Side-chain substitutions in a minibinder against a cupin domain

The target is a cupin domain-containing protein from Methanomicrobia: MVDLIDHFDIQGRIEYDENAPVKHDLLKTEWFNAVLVCLEAGQEIPPHPEPYAVLFIVLDGEGTITVGIERYDVTPTHVIFAPQGSVRGIAPRTRMSILGIQQPH

The starting design is an 80-residue minibinder: SIEEMIAMEEKIRRIIAALVDRVLYLLRRLGRVLRRIAENPSEEDKEEARRLIRELEYLARLLFPYGNELAERMEARRAQ

Folding the sequences together gives this model.
């Protein structure tokens, strides 16, 4: 059974917080999760390992996405894949919004 | 050859991009259906939401193996 949130509109869920990145679970299913991540300029998610794979889809803004030792300069609509077990991070140069399609975890 | 490796990687990237476009389209559509359900529940809309979620699950199951294949090919090429 899919665990649905009340309702969503990707554009309507984009929101930023001066104090921390905003993460919003759009959809959680047995086979994937969709998470919207919104970051102000300089609000890094430091490189860190995770057991799940994630596909990053840049919706707005610019910055870098780290996967392992690789750094990618990204803009809309760049897509970056982080394999299961890899180190990944996000360093926004401007405010950014990114859709993450994750393996379930 | 390096050229052939790069060409195969680009082919896989195009497949991933097409799948991502479809995922984004379906997510937007699902959001509209869920809003309708929140405003005025109906079994027809609930069935549509379930169908959209199943299609999204199918696409996600394709995406991860293609992502893994791309990552493996890039690693192999860089080892050249």
């Amino acid at each position: 059974m899919v665990d649905l949130i009340d309702h969503f509109d990707i554009q309507g869920r984009i929101e930023y917080d001066e104090n921390a990145p905003v993460k919003h679970d759009l959809l959680k299913t047995e086979w994937f999760n969709a998470v919207l991540v919104c970051l102000e300029a300089g609000q890094e998610i430091p490189p860190h390992p995770e057991p799940y794979a994630v596909l990053f889809i840049v919706l707005d803004g610019e910055g870098t996405i780290t996967v392992g030792i690789e750094r990618y300069d990204v803009t809309p609509t760049h897509v970056i894949f982080a394999p299961q077990g890899s180190v990944r991070g996000i360093a926004p140069r401007t405010r950014m919004s990114i859709l993450g399609i994750q393996q379930p975890h | 050859s390096i050229e052939e490796m790069i060409a195969m990687e680009e082919k896989i990237r195009r497949i991933i991009a097409a799948l991502v476009d479809r995922v984004l389209y379906l997510l937007r559509r699902l959001g509209r259906v869920l809003r309708r359900i929140a405003e005025n529940p109906s079994e027809e809309d609930k069935e549509e939401a379930r169908r959209l979620i199943r299609e999204l699950e199918y696409l996600a199951r394709l995406l991860f193996p293609y992502g893994n294949e791309l990552a493996e090919r890039m690693e192999a090429r860089r080892a050249q």

Two binder helices cover a site comprising the target's N-terminal segment, a loop bearing Trp31 and Phe32, and strands presenting Leu55, Ile57, Val79, Phe81 and Ile101. All structures and effects described here are computational predictions, untested by experiment. Each step alters the template, the best design so far.

The first step combines Leu27Arg and Arg78Lys, and the predicted effect is strongly negative. Binder Leu27, in helix 1, had packed against target Ile10, and Arg78, in helix 2, had formed a salt bridge with target Glu70. The variant cannot be placed reliably. A charge among hydrophobic groups may be responsible, though the shorter lysine could also matter.

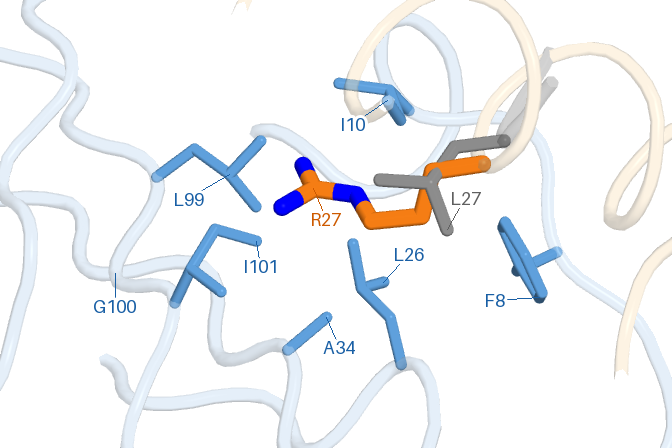
Leu27Arg overlaid on the earlier pose near target Phe8 and Ile10, with the old side chain gray, the new orange and target residues blue. Only one of the repeated predictions is pictured each time, with dashes for its possible hydrogen bonds; the text follows the consensus of the predictions, so the two can differ.

Leu34Lys, Arg35Lys and Met74Lys together have a strongly positive predicted effect and enter the template. In helix 1, Lys34 keeps leucine's contacts with target His7 and Phe8, adds Leu4 and hydrogen-bonds to the Ile5 backbone, while position 35 exchanges a salt bridge with target Asp9 for packing on His7. In helix 2, Lys74 hydrogen-bonds to target Tyr72, which methionine only grazed. Binder Ile53 also reaches target Leu27. Lysine's nonpolar stem and polar tip may suit these edges, but individual contributions are unresolved.

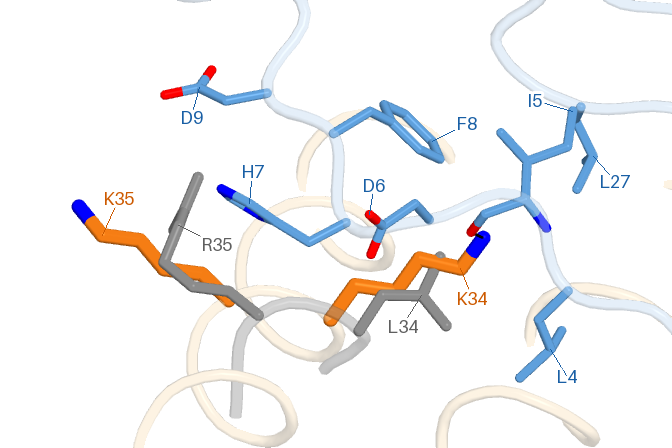
Leu34Lys and Arg35Lys beside target Leu4 through Asp9.

For Leu27Trp, Lys34His and Asn68Tyr, the predicted effect is strongly negative. Trp27 reaches target Phe8, Ile10, Leu26, Leu27, Phe32 and Ala34, where leucine made only light contact. Tyr68, in helix 2, extends from target Phe81 to Ala53, Pro83 and Gln84, and both new aromatics form backbone hydrogen bonds. His34, however, loses the bond to target Ile5. That loss, or crowding, may outweigh the added contacts.

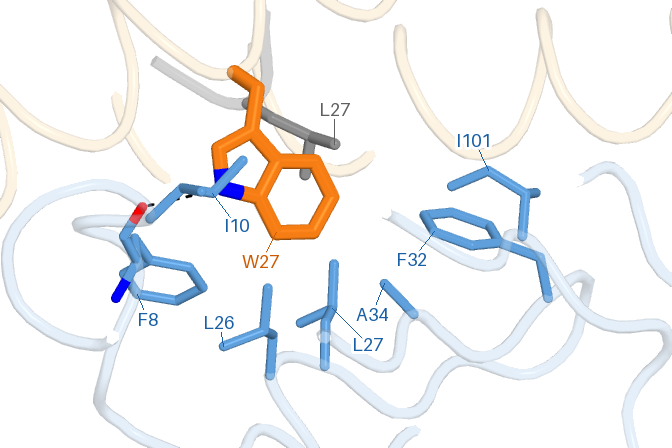
Leu27Trp among target Phe8, Ile10, Leu26 and Phe32.

Leu56Tyr with Glu57Leu also has a large negative predicted effect. Both helix 2 residues had rested on target Phe32, with Glu57 also meeting Thr29 and Trp31. No dependable binding arrangement emerges, perhaps because tyrosine is too bulky or leucine lacks a polar partner group for the threonine.

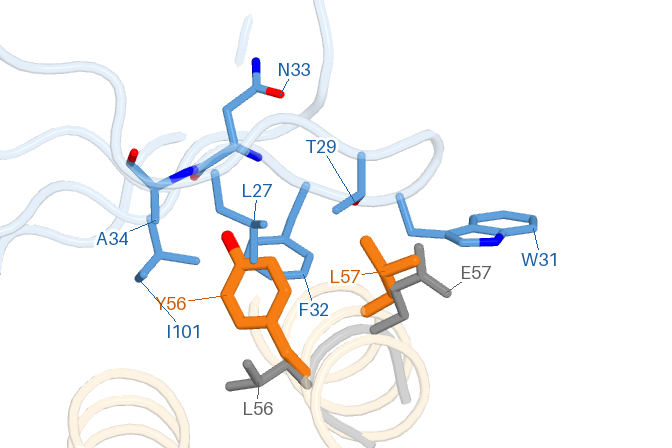
Leu56Tyr and Glu57Leu overlaid on the earlier pose near target Thr29, Trp31 and Phe32.

Ala38His is essentially neutral in its predicted effect and is not retained. This helix 1 alanine only brushes target His7, and histidine finds no consistent partner, suggesting a peripheral position.

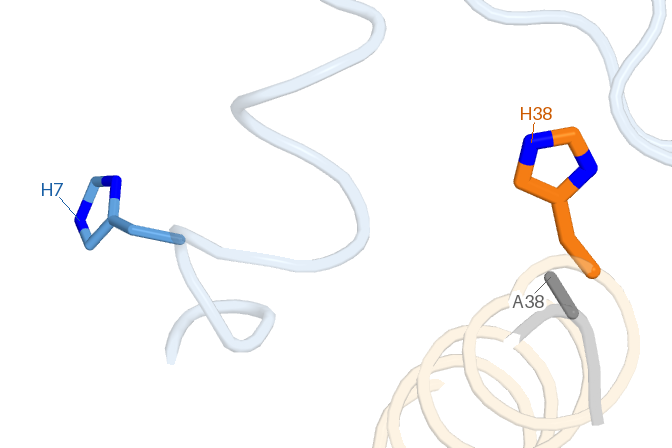
Ala38His near target His7.

The predicted effect of Glu57Trp, Phe64Ile and Asn68Glu is sharply negative. The original helix 2 residues had covered the target's Trp31 loop, the patch around Ile101, and Phe81, respectively. With size or charge altered at all three, the binder has no credible pose, and no single cause can be assigned.

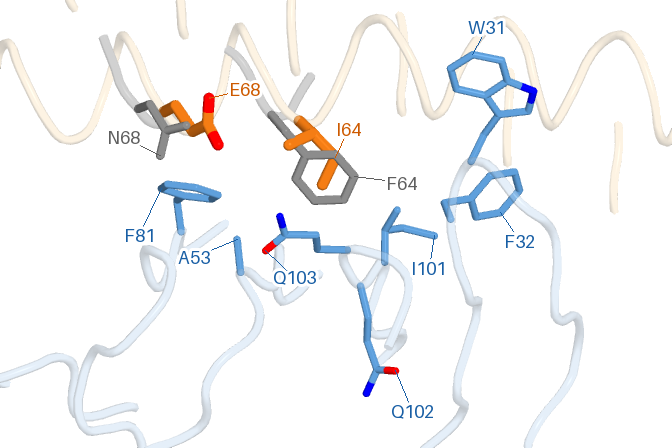
Phe64Ile and Asn68Glu near target Phe81, Ile101 and Gln103.

Arg13Ala with Arg61Met gives a clearly positive predicted effect, and both join the template. Position 13, in helix 1, has no persistent target contact either way. Met61, in helix 2, lies against target Trp31 as arginine did. An uncharged, flexible chain may suit the indole better, although the alanine could contribute too.

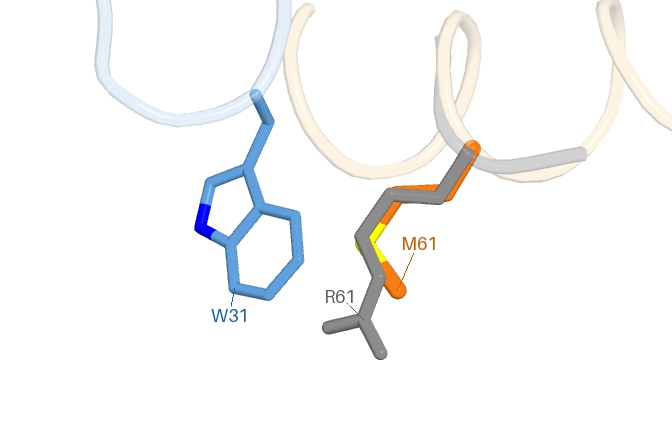
Arg61Met beside target Trp31.

With Ala38Gly and Ala71Arg, the predicted effect is markedly negative. Position 38 stays clear of the target, while Arg71, in helix 2, packs on target Pro83, which alanine only skimmed along with Phe81. Glycine may weaken its helix, or the charge may be unwelcome on this nonpolar surface.

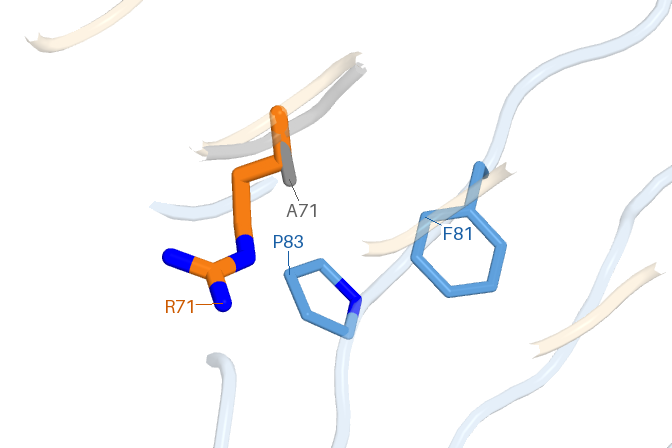
Ala71Arg near target Phe81 and Pro83.

Phe64Asp alone has a strongly negative predicted effect. The ring had packed against target Ala53, Ile101, Gln102 and Gln103, and the variant cannot be confidently positioned. Aspartate presumably removes hydrophobic contact while placing a charge where water is scarce.

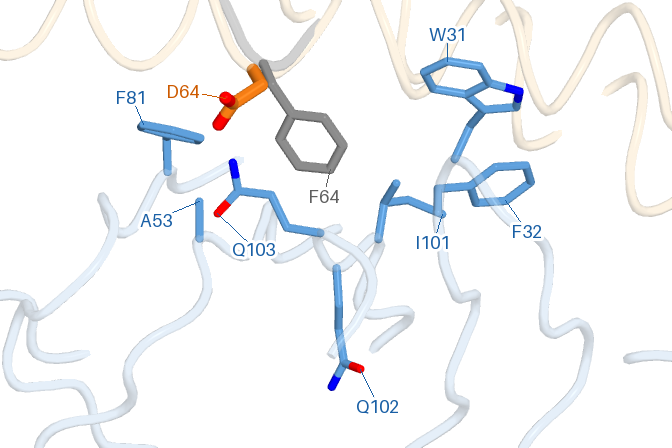
Phe64Asp overlaid on the earlier pose near target Ala53, Ile101 and Gln103.

Reverting to methionine through Lys74Met produces a large negative predicted effect. This suggests that Lys74 contributed to the earlier gain. In the present models, however, both side chains merely graze target Tyr72, so the contacts leave the difference unexplained.

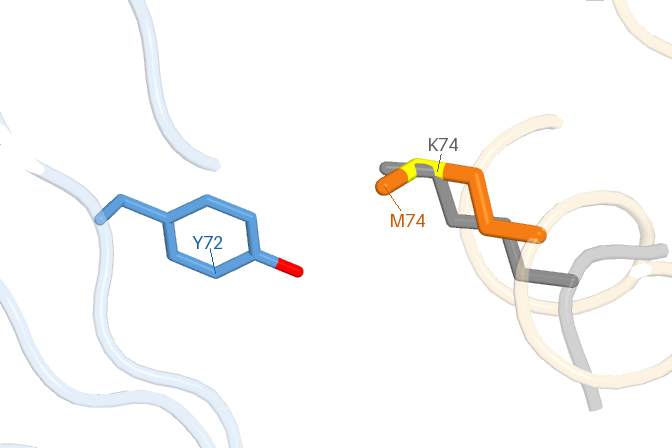
Lys74Met near target Tyr72.

For Ala38Tyr and Ile53Tyr, the predicted effect is again strongly negative. Tyr38 gains contact with target His7, and Tyr53, in helix 2, adds target Leu4 to the existing contact with target Leu27. Packing also increases elsewhere, so the contacts offer no evident cause.

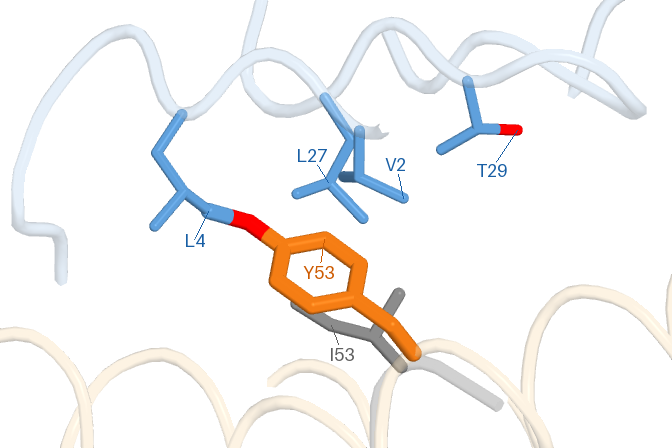
Ile53Tyr near target Val2, Leu4, Leu27 and Thr29.

Val23Ala, Leu56Phe and Leu63Ile together yield a severely negative predicted effect. Val23, in helix 1, had lightly touched target Ile101, while Leu56 and Leu63, in helix 2, had met target Phe32 and Leu55. No reliable pose remains. All three replacements are hydrophobic, which points to shape as the difficulty.

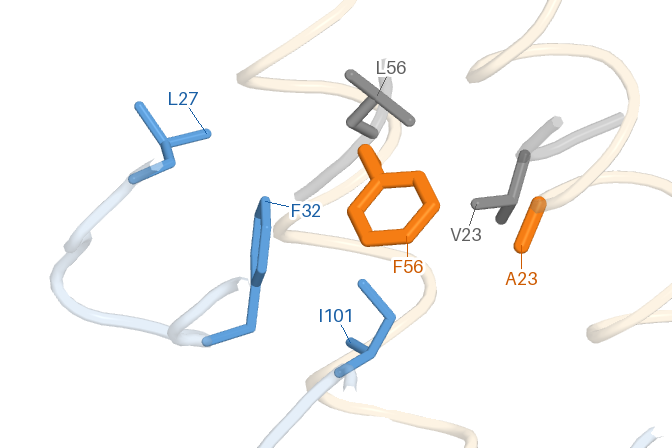
Val23Ala and Leu56Phe near target Leu27, Phe32 and Ile101.

The predicted effect of Leu63Thr is strongly negative. Threonine still contacts target Leu55, and binder Phe64 gains target Phe81. A shorter, polar, beta-branched residue probably covers this hydrophobic strand less well and is less suited to a helix.

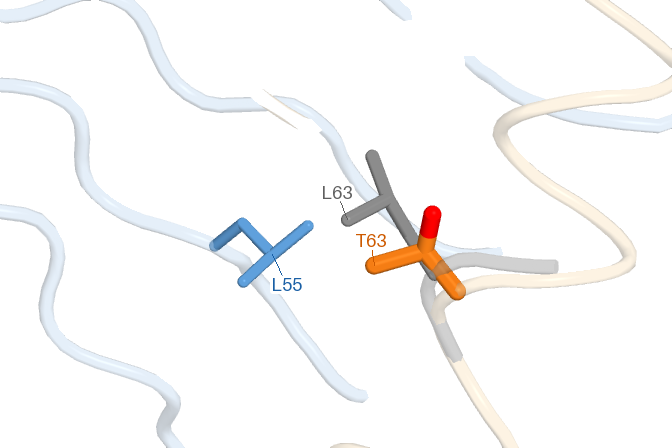
Leu63Thr beside target Leu55.

Leu56Phe with Met61Lys has a large negative predicted effect. The original residues had packed on target Phe32 and Trp31, respectively, and the variant's placement is uncertain. Every aromatic tried at position 56 accompanies this result, hinting at limited room, though none is tested alone and Lys61 also restores a charge.

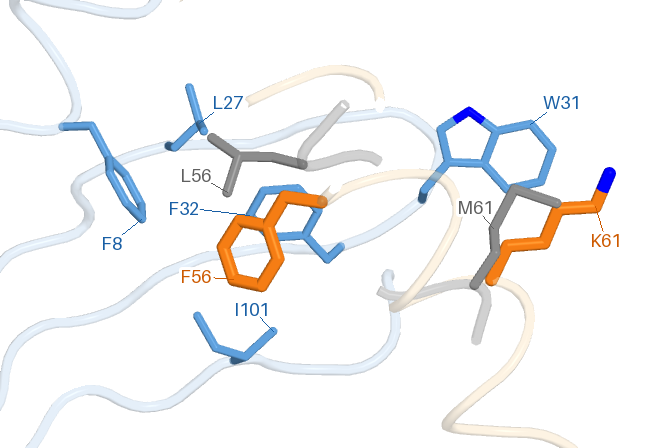
Leu56Phe and Met61Lys near target Trp31 and Phe32.

Pro65Ala has a clearly positive predicted effect and is carried into the template. Neither residue makes lasting contact with the target, but neighboring Phe64 shifts its packing from target Ala53 to Phe32. Alanine supplies the backbone amide hydrogen that proline lacks, which may regularize helix 2 and reseat the ring.

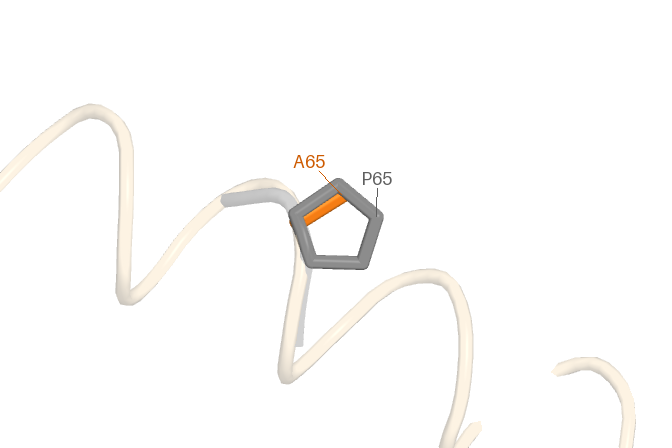
Pro65Ala, with no target residue close enough to be drawn.

For Phe64Leu, the predicted effect is strongly negative. Leucine keeps target Ile101 and Gln103 but loses Phe32 and Gln102. The salt bridge from binder Arg78 to target Glu70 also disappears, although some contacts form elsewhere. Hydrophobicity alone seems insufficient without the breadth of the ring.

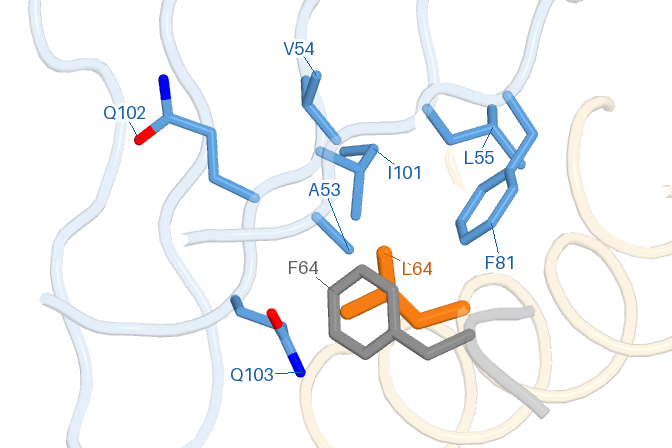
Phe64Leu near target Phe81, Ile101, Gln102 and Gln103.

Ala71Leu leaves the prediction about unchanged and is not adopted. Leucine packs on target Phe81 and Pro83, where alanine only brushed Pro83, and binder Leu27 gains target Leu99. Loss of the Arg78 salt bridge may offset these gains.

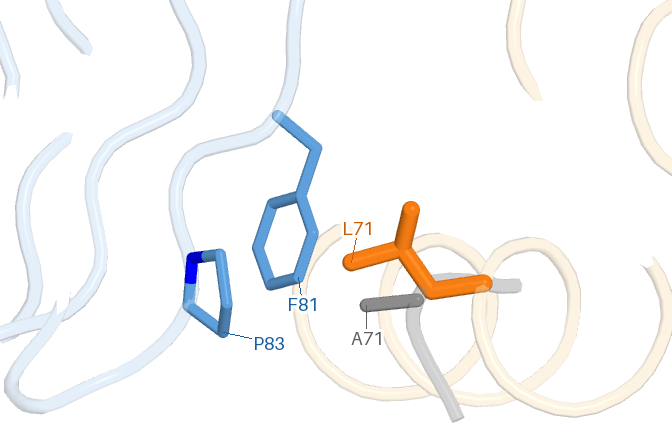
Ala71Leu beside target Phe81 and Pro83.

The best design carries Arg13Ala, Leu34Lys, Arg35Lys, Arg61Met, Pro65Ala and Met74Lys. It has a confidently modelled interface and is predicted to be far better than the start: SIEEMIAMEEKIARIIAALVDRVLYLLRRLGRVKKRIAENPSEEDKEEARRLIRELEYLAMLLFAYGNELAERKEARRAQ

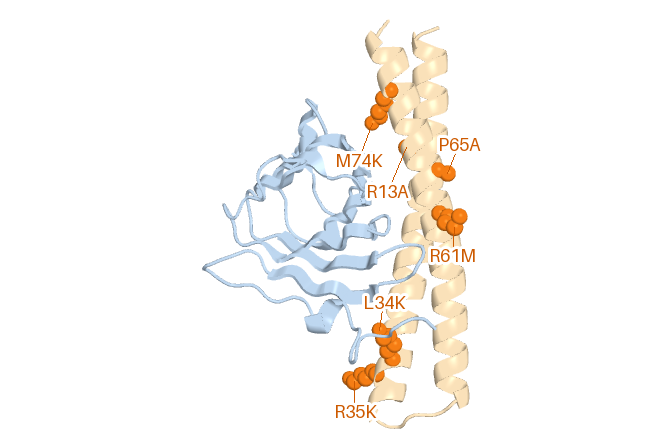
The final complex, with the target pale blue, the binder pale orange and side chains differing from the start as orange spheres.

The predictions favor closely fitted hydrophobic side chains at the center of this site. The best-supported choices are binder Phe64, against target Phe32 and Ile101 through Gln103, and binder Leu63, against target Leu55. Binder Val20 covers target Ile57 and Val79, Leu27 meets target Phe8 and Ile10, and Leu30 and Ile53 flank target Leu27. Binder Leu56 and Ala60 lie on target Phe32, and Met61 on target Trp31.

Around this center, the favored design is polar. Binder Glu57 hydrogen-bonds to target Thr29, Asn68 rests on target Phe81, Arg78 pairs with target Glu70, and Lys35 packs on target His7. Lys74 and Lys34 are also retained, though neither holds a firm contact in the final model. The predictions disfavor smaller or polar residues at 63 and 64 and proline at 65. Less certainly, because these changes come in combinations, they disfavor charge at 27 and aromatic bulk at 27, 53 and 56. Additional contacts alone do not reliably improve predicted binding.